The target was pyridoxamine 5'-phosphate oxidase from Amycolatopsis.

Target sequence: MTARLPTAERMTGEGTVLDWAAVRDGLTQAKSFWLATVRPDGLPHLRPLLCAWLDDALHVCSNPSARKAKNVDGGSAAAIGTSCPRFDVVVEGPAERVTDVAALRRIADAFRDKYGWPVVERDGALDAEYAAPTAGAPPFAAYTVTPVTAFVFPTTEGPAPTRWRFG

Starting minibinder sequence: GRDRDSDRDRRRREERDRAFKLLFGLMGIVYRLVKKMRAAGVSERDIKRVLREIKAALEKLFAEFPEVVRALNQFFAQLL

A model of the two together, with the target as the first chain:
Amino acid sequence: MTARLPTAERMTGEGTVLDWAAVRDGLTQAKSFWLATVRPDGLPHLRPLLCAWLDDALHVCSNPSARKAKNVDGGSAAAIGTSCPRFDVVVEGPAERVTDVAALRRIADAFRDKYGWPVVERDGALDAEYAAPTAGAPPFAAYTVTPVTAFVFPTTEGPAPTRWRFG
Amino acid sequence: GRDRDSDRDRRRREERDRAFKLLFGLMGIVYRLVKKMRAAGVSERDIKRVLREIKAALEKLFAEFPEVVRALNQFFAQLL
């Protein structure tokens, strides 16, 4: 699949627009993220977790019995947020469980490269000797959040708050 | 100048990234230690006492990287 550049729209103000490469680099380098999902009763659920940017999407993993995993498996939309040195960013989009073995292996490699967490694909899931923070007990399901919209909120002088549309 | 501040930022990120990977490697060792202590019949109370001492030492080791300390605390919250 060919990567698609999202398009930017300033939300307010007259500052510059950070280019998407800078935003993507922040997503790649940030270590701690927050995942928002919707519970079966419609109430919000928000939890910290690790996240990897790969193939123009954000990937998370969790024991499938965790509330966040059940929410996604039940059809919840997702938002993922993080703070970077020069901006905060929120990515919104659908979340789907990853079942393709090759995709699972690439996601495992991304987590190993980013965090040094020794996670591997095993039997159509992810497995590790120990759990990453907030992932719960192994084995882990992997989930991909495909961006539809991102919001970028600069925390330095110059750039303006920006909405990015994918697609 | 301003471009040299970008180089400083890059070096600090690289140090943080190395610290993160070191933390994950150390946590593998800590998890294996807990497993061995349990197999040897060490009480959960004594295991938690040891874990609190290790946590305190690792907090000092990673003190200059707040994001690493946050992950450290999350790991130990799972163990304690």

All structures and binding effects described here were computed predictions, and none was measured.

The first mutant carried F24Q/G28F, both in helix 1 of the binder. F24 had rested against target L50, Y115, G116, W117, Y130 and P133, with a backbone hydrogen bond to Y130, while G28 only grazed Y130. Computed binding went down sharply from the starting design. The mutant could not be placed reliably on the target, so its contacts were unknown. Polar glutamine may have suited the largely hydrophobic patch poorly, or the ring at 28 may have crowded target Y130. The starting design remained the current lead.

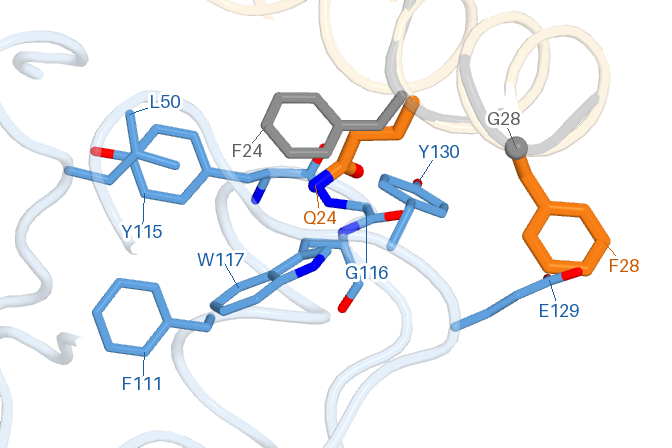
F24Q/G28F laid onto the earlier design's pose, with old side chains in gray, new ones in orange and target residues, including L50, Y115, W117 and Y130, in blue. The close-ups each come from a single predicted structure, whose polar contacts are dashed; only those that persist from model to model count as bonds in the text.

D9E/Q74Y changed binder D9 in helix 1, which had no lasting contact with the target, and Q74 in helix 3, which lay against target P133. The pair was predicted to be harmless but brought no gain, and it was not kept. E9 brushed target P85 and R86, Y74 lay against target P133 and T134, and binder Q78 lost its hydrogen bond to the T134 backbone. These small changes may have offset one another.

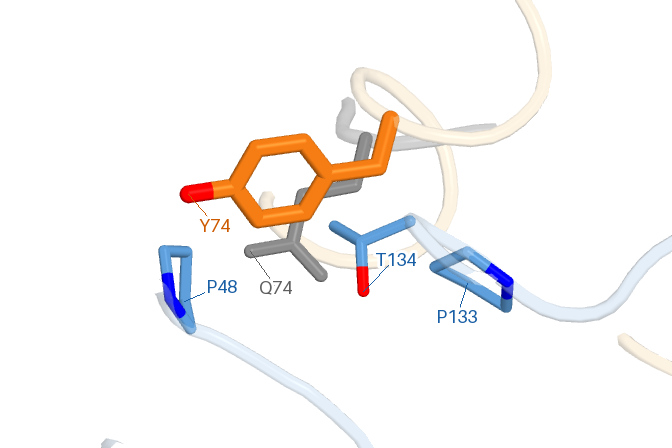
Q74Y beside target P48, P133 and T134.

D3E lengthened an acidic side chain near the binder's N-terminus that made no persistent target contact. Computed binding stayed about level, and the current lead was unchanged. E3 found no partner either, as expected of a conservative edit away from the interface. Packing of binder F20 with target Y115 and of binder K21 with target G116 disappeared, for no evident reason.

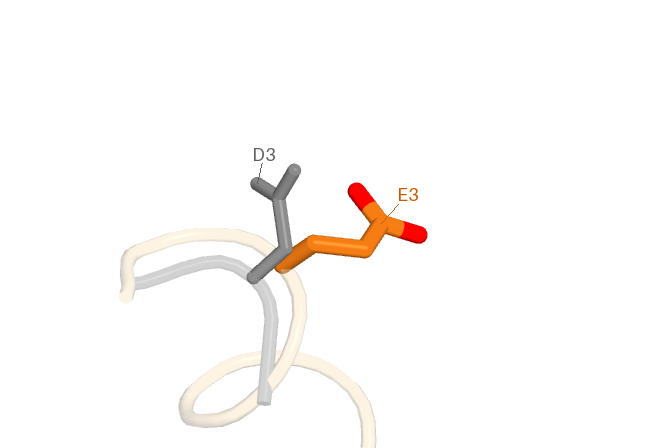
D3E, with no target residue close enough to be drawn.

F20W/F24E replaced two phenylalanines a turn apart on helix 1. F20 had leaned on target K31 and Y115, and F24 had covered the patch around target L50, Y115 and W117. The combination was computed to be highly unfavorable and was dropped. No dependable bound structure emerged. Burying a carboxylate among nonpolar groups was a plausible cause, although this mutant alone could not separate the edits.

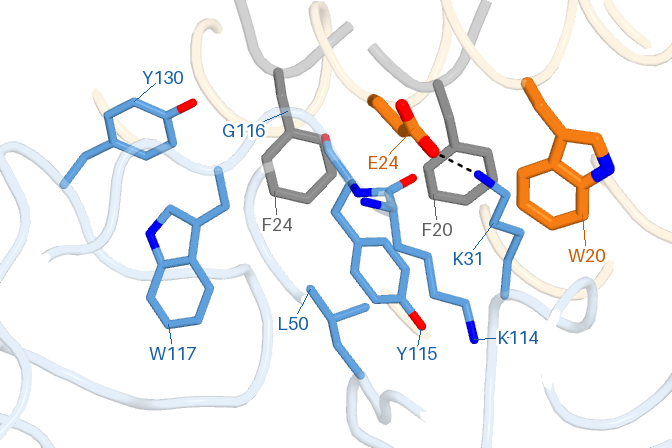
F20W/F24E among target residues including K31, L50, Y115, W117 and Y130.

Q78K altered the helix 3 glutamine that hydrogen-bonded to the backbone of target T134. The edit was predicted to be very harmful, so Q78 stayed. The mutant had no convincing position on the target. Because D9E/Q74Y had lost the same bond at no clear cost, lysine itself was probably part of the problem: it is longer, charged and unable to accept a hydrogen bond as an amide does.

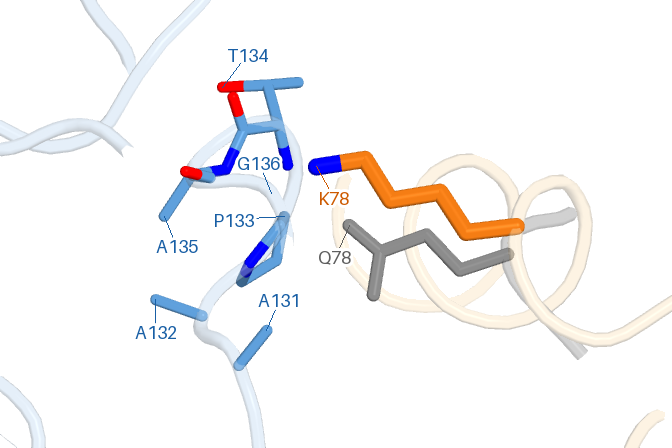
Q78K laid onto the earlier design's pose, alongside target A131 through G136.

F20W was then made alone, enlarging the binder ring that sat against target K31 and Y115. Computed binding went up, and this mutant became the current lead. W20 kept both partners and also reached target L50, so the larger indole probably covered more hydrophobic surface. Binder K21 gained packing with target K114 and Y115, as did binder F24 with target A132, while binder R16, Q74 and F75 each gave up some packing. The result pointed to F24E as the damaging edit in the earlier pair.

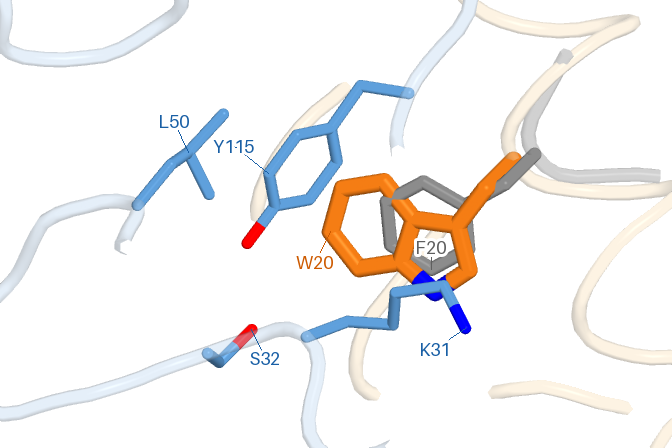
F20W with target K31, S32, L50 and Y115.

On that background, F24A removed the binder ring that touched target L50, Y115, G116, W117, A132 and P133. This was computed to be unfavorable and was not carried forward. A24 preserved the backbone hydrogen bond to target Y130 but packed only against G116. Binder K21 also lost touch with target K114, and binder M27 with target P133. A methyl group was evidently too small to fill the space the ring had occupied.

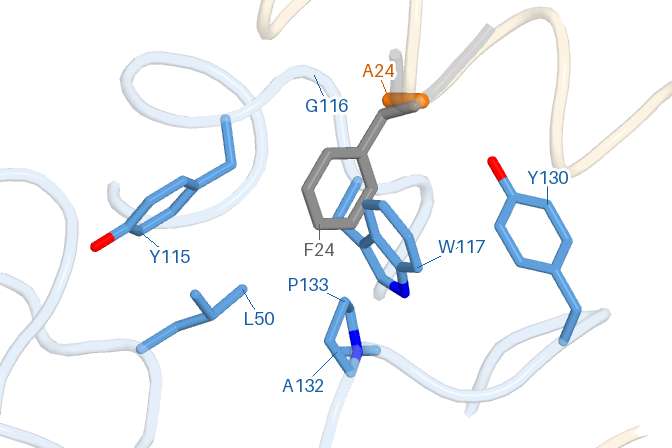
F24A surrounded by target L50, Y115, G116, W117, Y130, A132 and P133.

Q74N shortened a helix 3 side chain that now rested on target T134. The edit was predicted to be harmless, with no advantage, and the current lead kept Q74. N74 still touched T134. Together with the earlier tyrosine, this suggested that the position placed few demands on side-chain size.

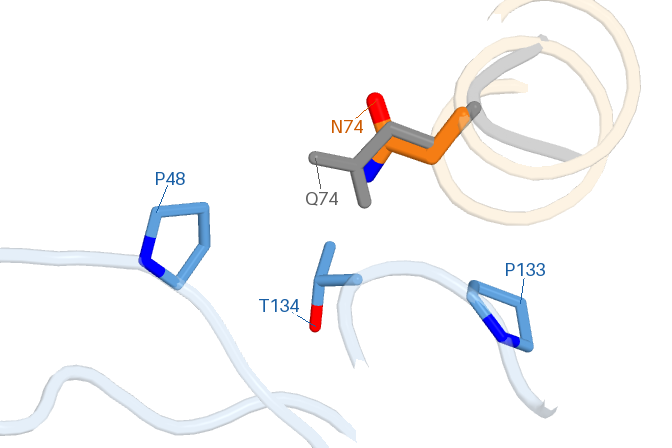
Q74N near target P48, P133 and T134.

Y31H put a smaller ring in helix 1, where the binder's tyrosine had lain along target E129 and Y130. Computed binding hardly moved, and Y31 was retained. H31 held both contacts and added a hydrogen bond to the E129 backbone, while binder E67 lost one to target S32. Histidine seemed able to supply similar packing, with no net benefit from the exchange of hydrogen bonds.

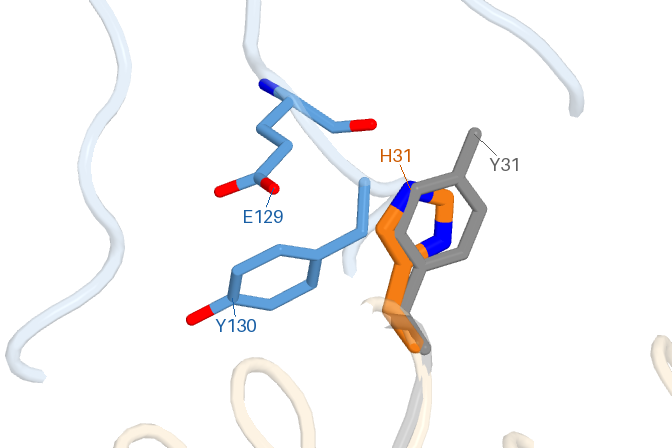
Y31H against target E129 and Y130.

K21E/Y31L combined a charge reversal with the removal of an aromatic ring, both in helix 1. K21 had hydrogen-bonded to the backbone of target D113 and touched K114, Y115 and G116, while Y31 had contacted target E129 and Y130. Computed binding went down steeply, and neither edit was kept. The modelled complex was too uncertain to show contacts. Glutamate cannot replace lysine as a donor to a backbone carbonyl, and leucine lacks the flat face that tyrosine and histidine share, so either edit could have been responsible.

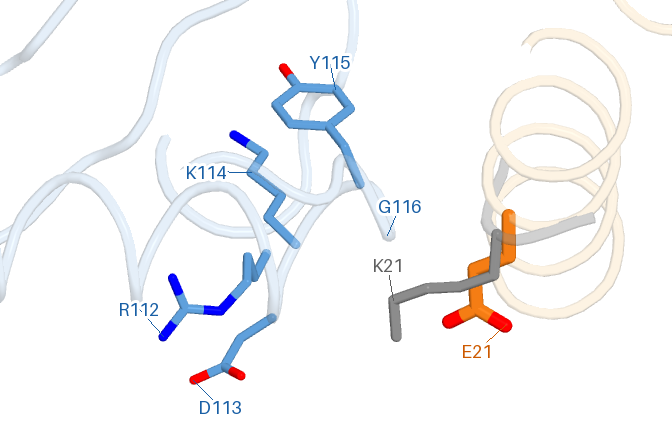
K21E next to target R112, D113, K114, Y115 and G116.

F24Y added a hydroxyl to the binder ring seated among target L50, Y115, G116, W117, A132 and P133. It was predicted to be severely harmful, and F24 stayed. No trustworthy binding arrangement was found. The site probably lacked either room or a hydrogen-bond partner for the hydroxyl. Since alanine had cost less, a polar group here appeared to be worse than an unfilled space.

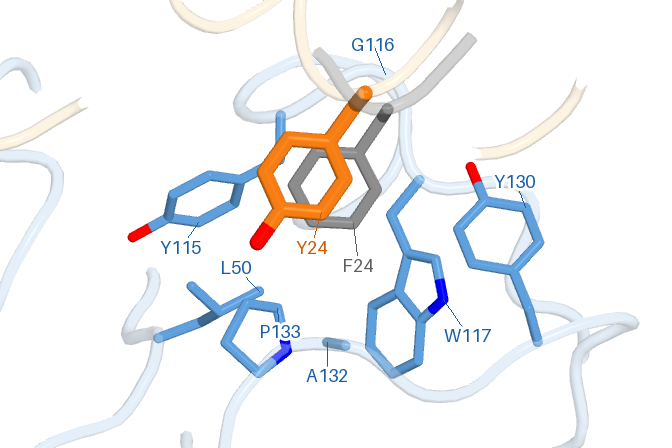
F24Y amid target residues including L50, Y115, W117, Y130 and P133.

I47V/F75W paired edits in helices 2 and 3. Binder I47 had no stable target contact, and F75 only skimmed target Y130 and A131. The pair was predicted to be helpful, and both edits joined F20W in the current lead. V47 stayed out of the interface, whereas W75 packed against target P133 and hydrogen-bonded to the A131 backbone. Binder K21 lost its packing with target K114, Y115 and G116 but kept its bond to D113. The indole's broad face and NH offered the likelier explanation, though neither edit was tested alone.

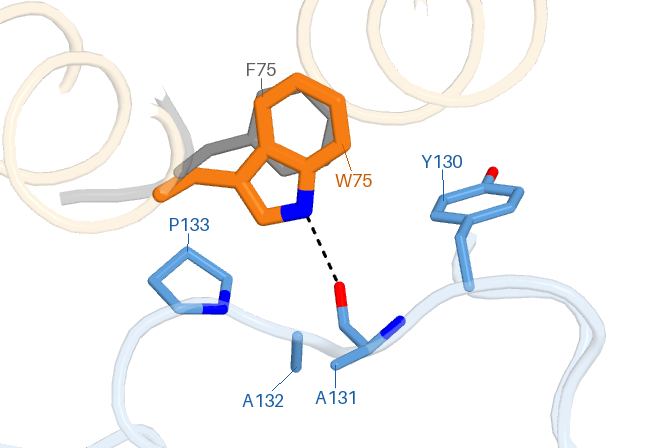
F75W with target Y130, A131, A132 and P133.

D9E was tried by itself, at a helix 1 aspartate that still had no regular partner on the target. It was computed to be neutral and was left out. E9 formed a salt bridge with target R86. Such a pair at the exposed edge of an interface may earn little, because both charges are already well satisfied by water.

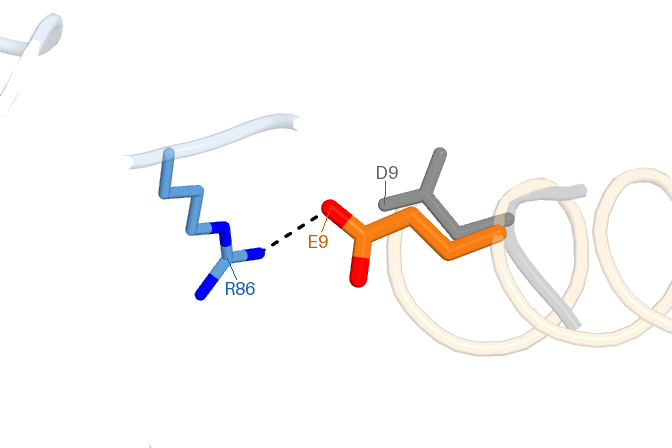
D9E and target R86.

W20F restored the binder's original residue where tryptophan had contacted target K31, L50 and Y115. The reversion was computed to be strongly unfavorable, so the current lead kept W20. F20 touched only K31. Nearby, binder D17 gained packing against that lysine, and binder R16 no longer sat close to its like charge, but these shifts did not compensate. Losing L50 and Y115 was the likely cause, in agreement with the earlier gain from F20W.

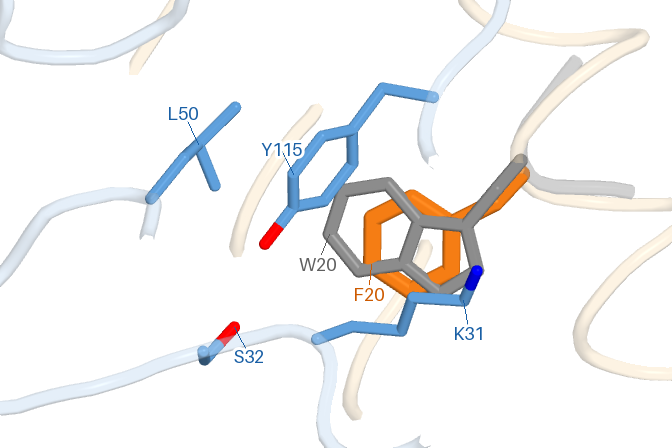
W20F beside target K31, S32, L50 and Y115.

W75Y exchanged the helix 3 indole, which had bonded to the backbone of target A131 and rested on P133, for a phenol. Computed binding went down, and the edit was rejected. Y75 lay against target Y130 instead. Binder M27 gained contact with target P133, but binder Q78 lost its hydrogen bonds to the backbone of target A132, A135 and G136. Tryptophan may therefore have both gripped this loop and helped hold Q78 against it.

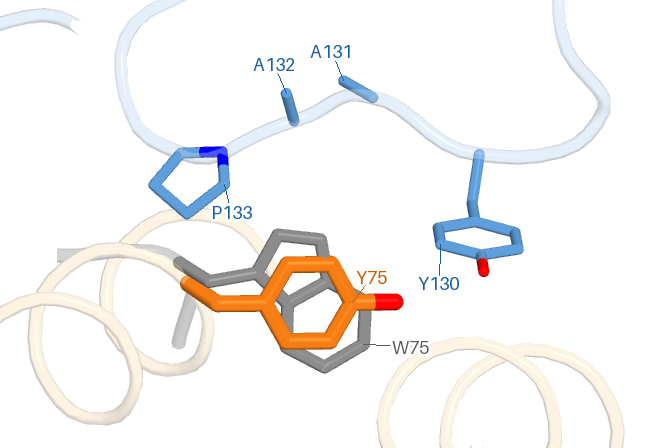
W75Y near target Y130, A131, A132 and P133.

The best design overall carried F20W/I47V/F75W. Its computed binding was far better than that of the starting design, and its interface was predicted with confidence.

Final sequence: GRDRDSDRDRRRREERDRAWKLLFGLMGIVYRLVKKMRAAGVSERDVKRVLREIKAALEKLFAEFPEVVRALNQWFAQLL

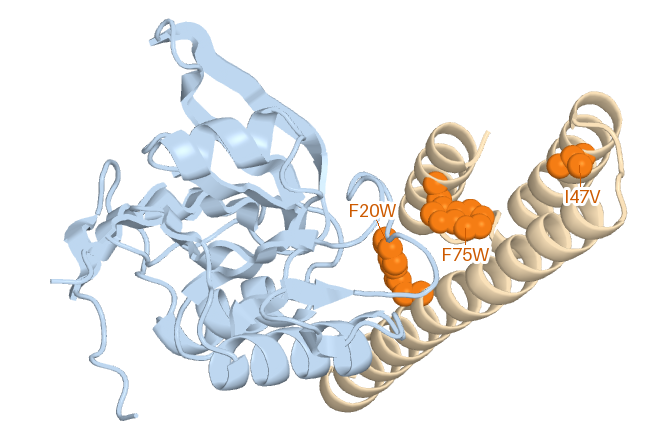
The whole final complex, with the target in pale blue, the binder in pale orange and the side chains changed by F20W/I47V/F75W as orange spheres.

For this target, the predictions favored a binder with closely fitted aromatic side chains on helix 1. Position 24 called for phenylalanine against the patch around target L50, Y115, W117 and P133, and position 20 did better with tryptophan, which spanned target K31, L50 and Y115. On helix 3, they favored side chains able to hydrogen-bond to the backbone of the target loop from A131 to G136: tryptophan at 75 and glutamine at 78.

Around this core, the best design kept binder K21 bonded to the target D113 backbone and a ring at binder position 31, where tyrosine and histidine served about equally. It also kept salt bridges from binder D17 to target K31 and from binder R32 to target E129, although these were never tested by an edit.

The predictions argued against a small or polar residue at binder position 24, a smaller ring at 20 or 75, lysine at 78, and the combination K21E/Y31L. The edits tried at positions 3, 9 and 74 made little difference to computed binding, even when one added a salt bridge.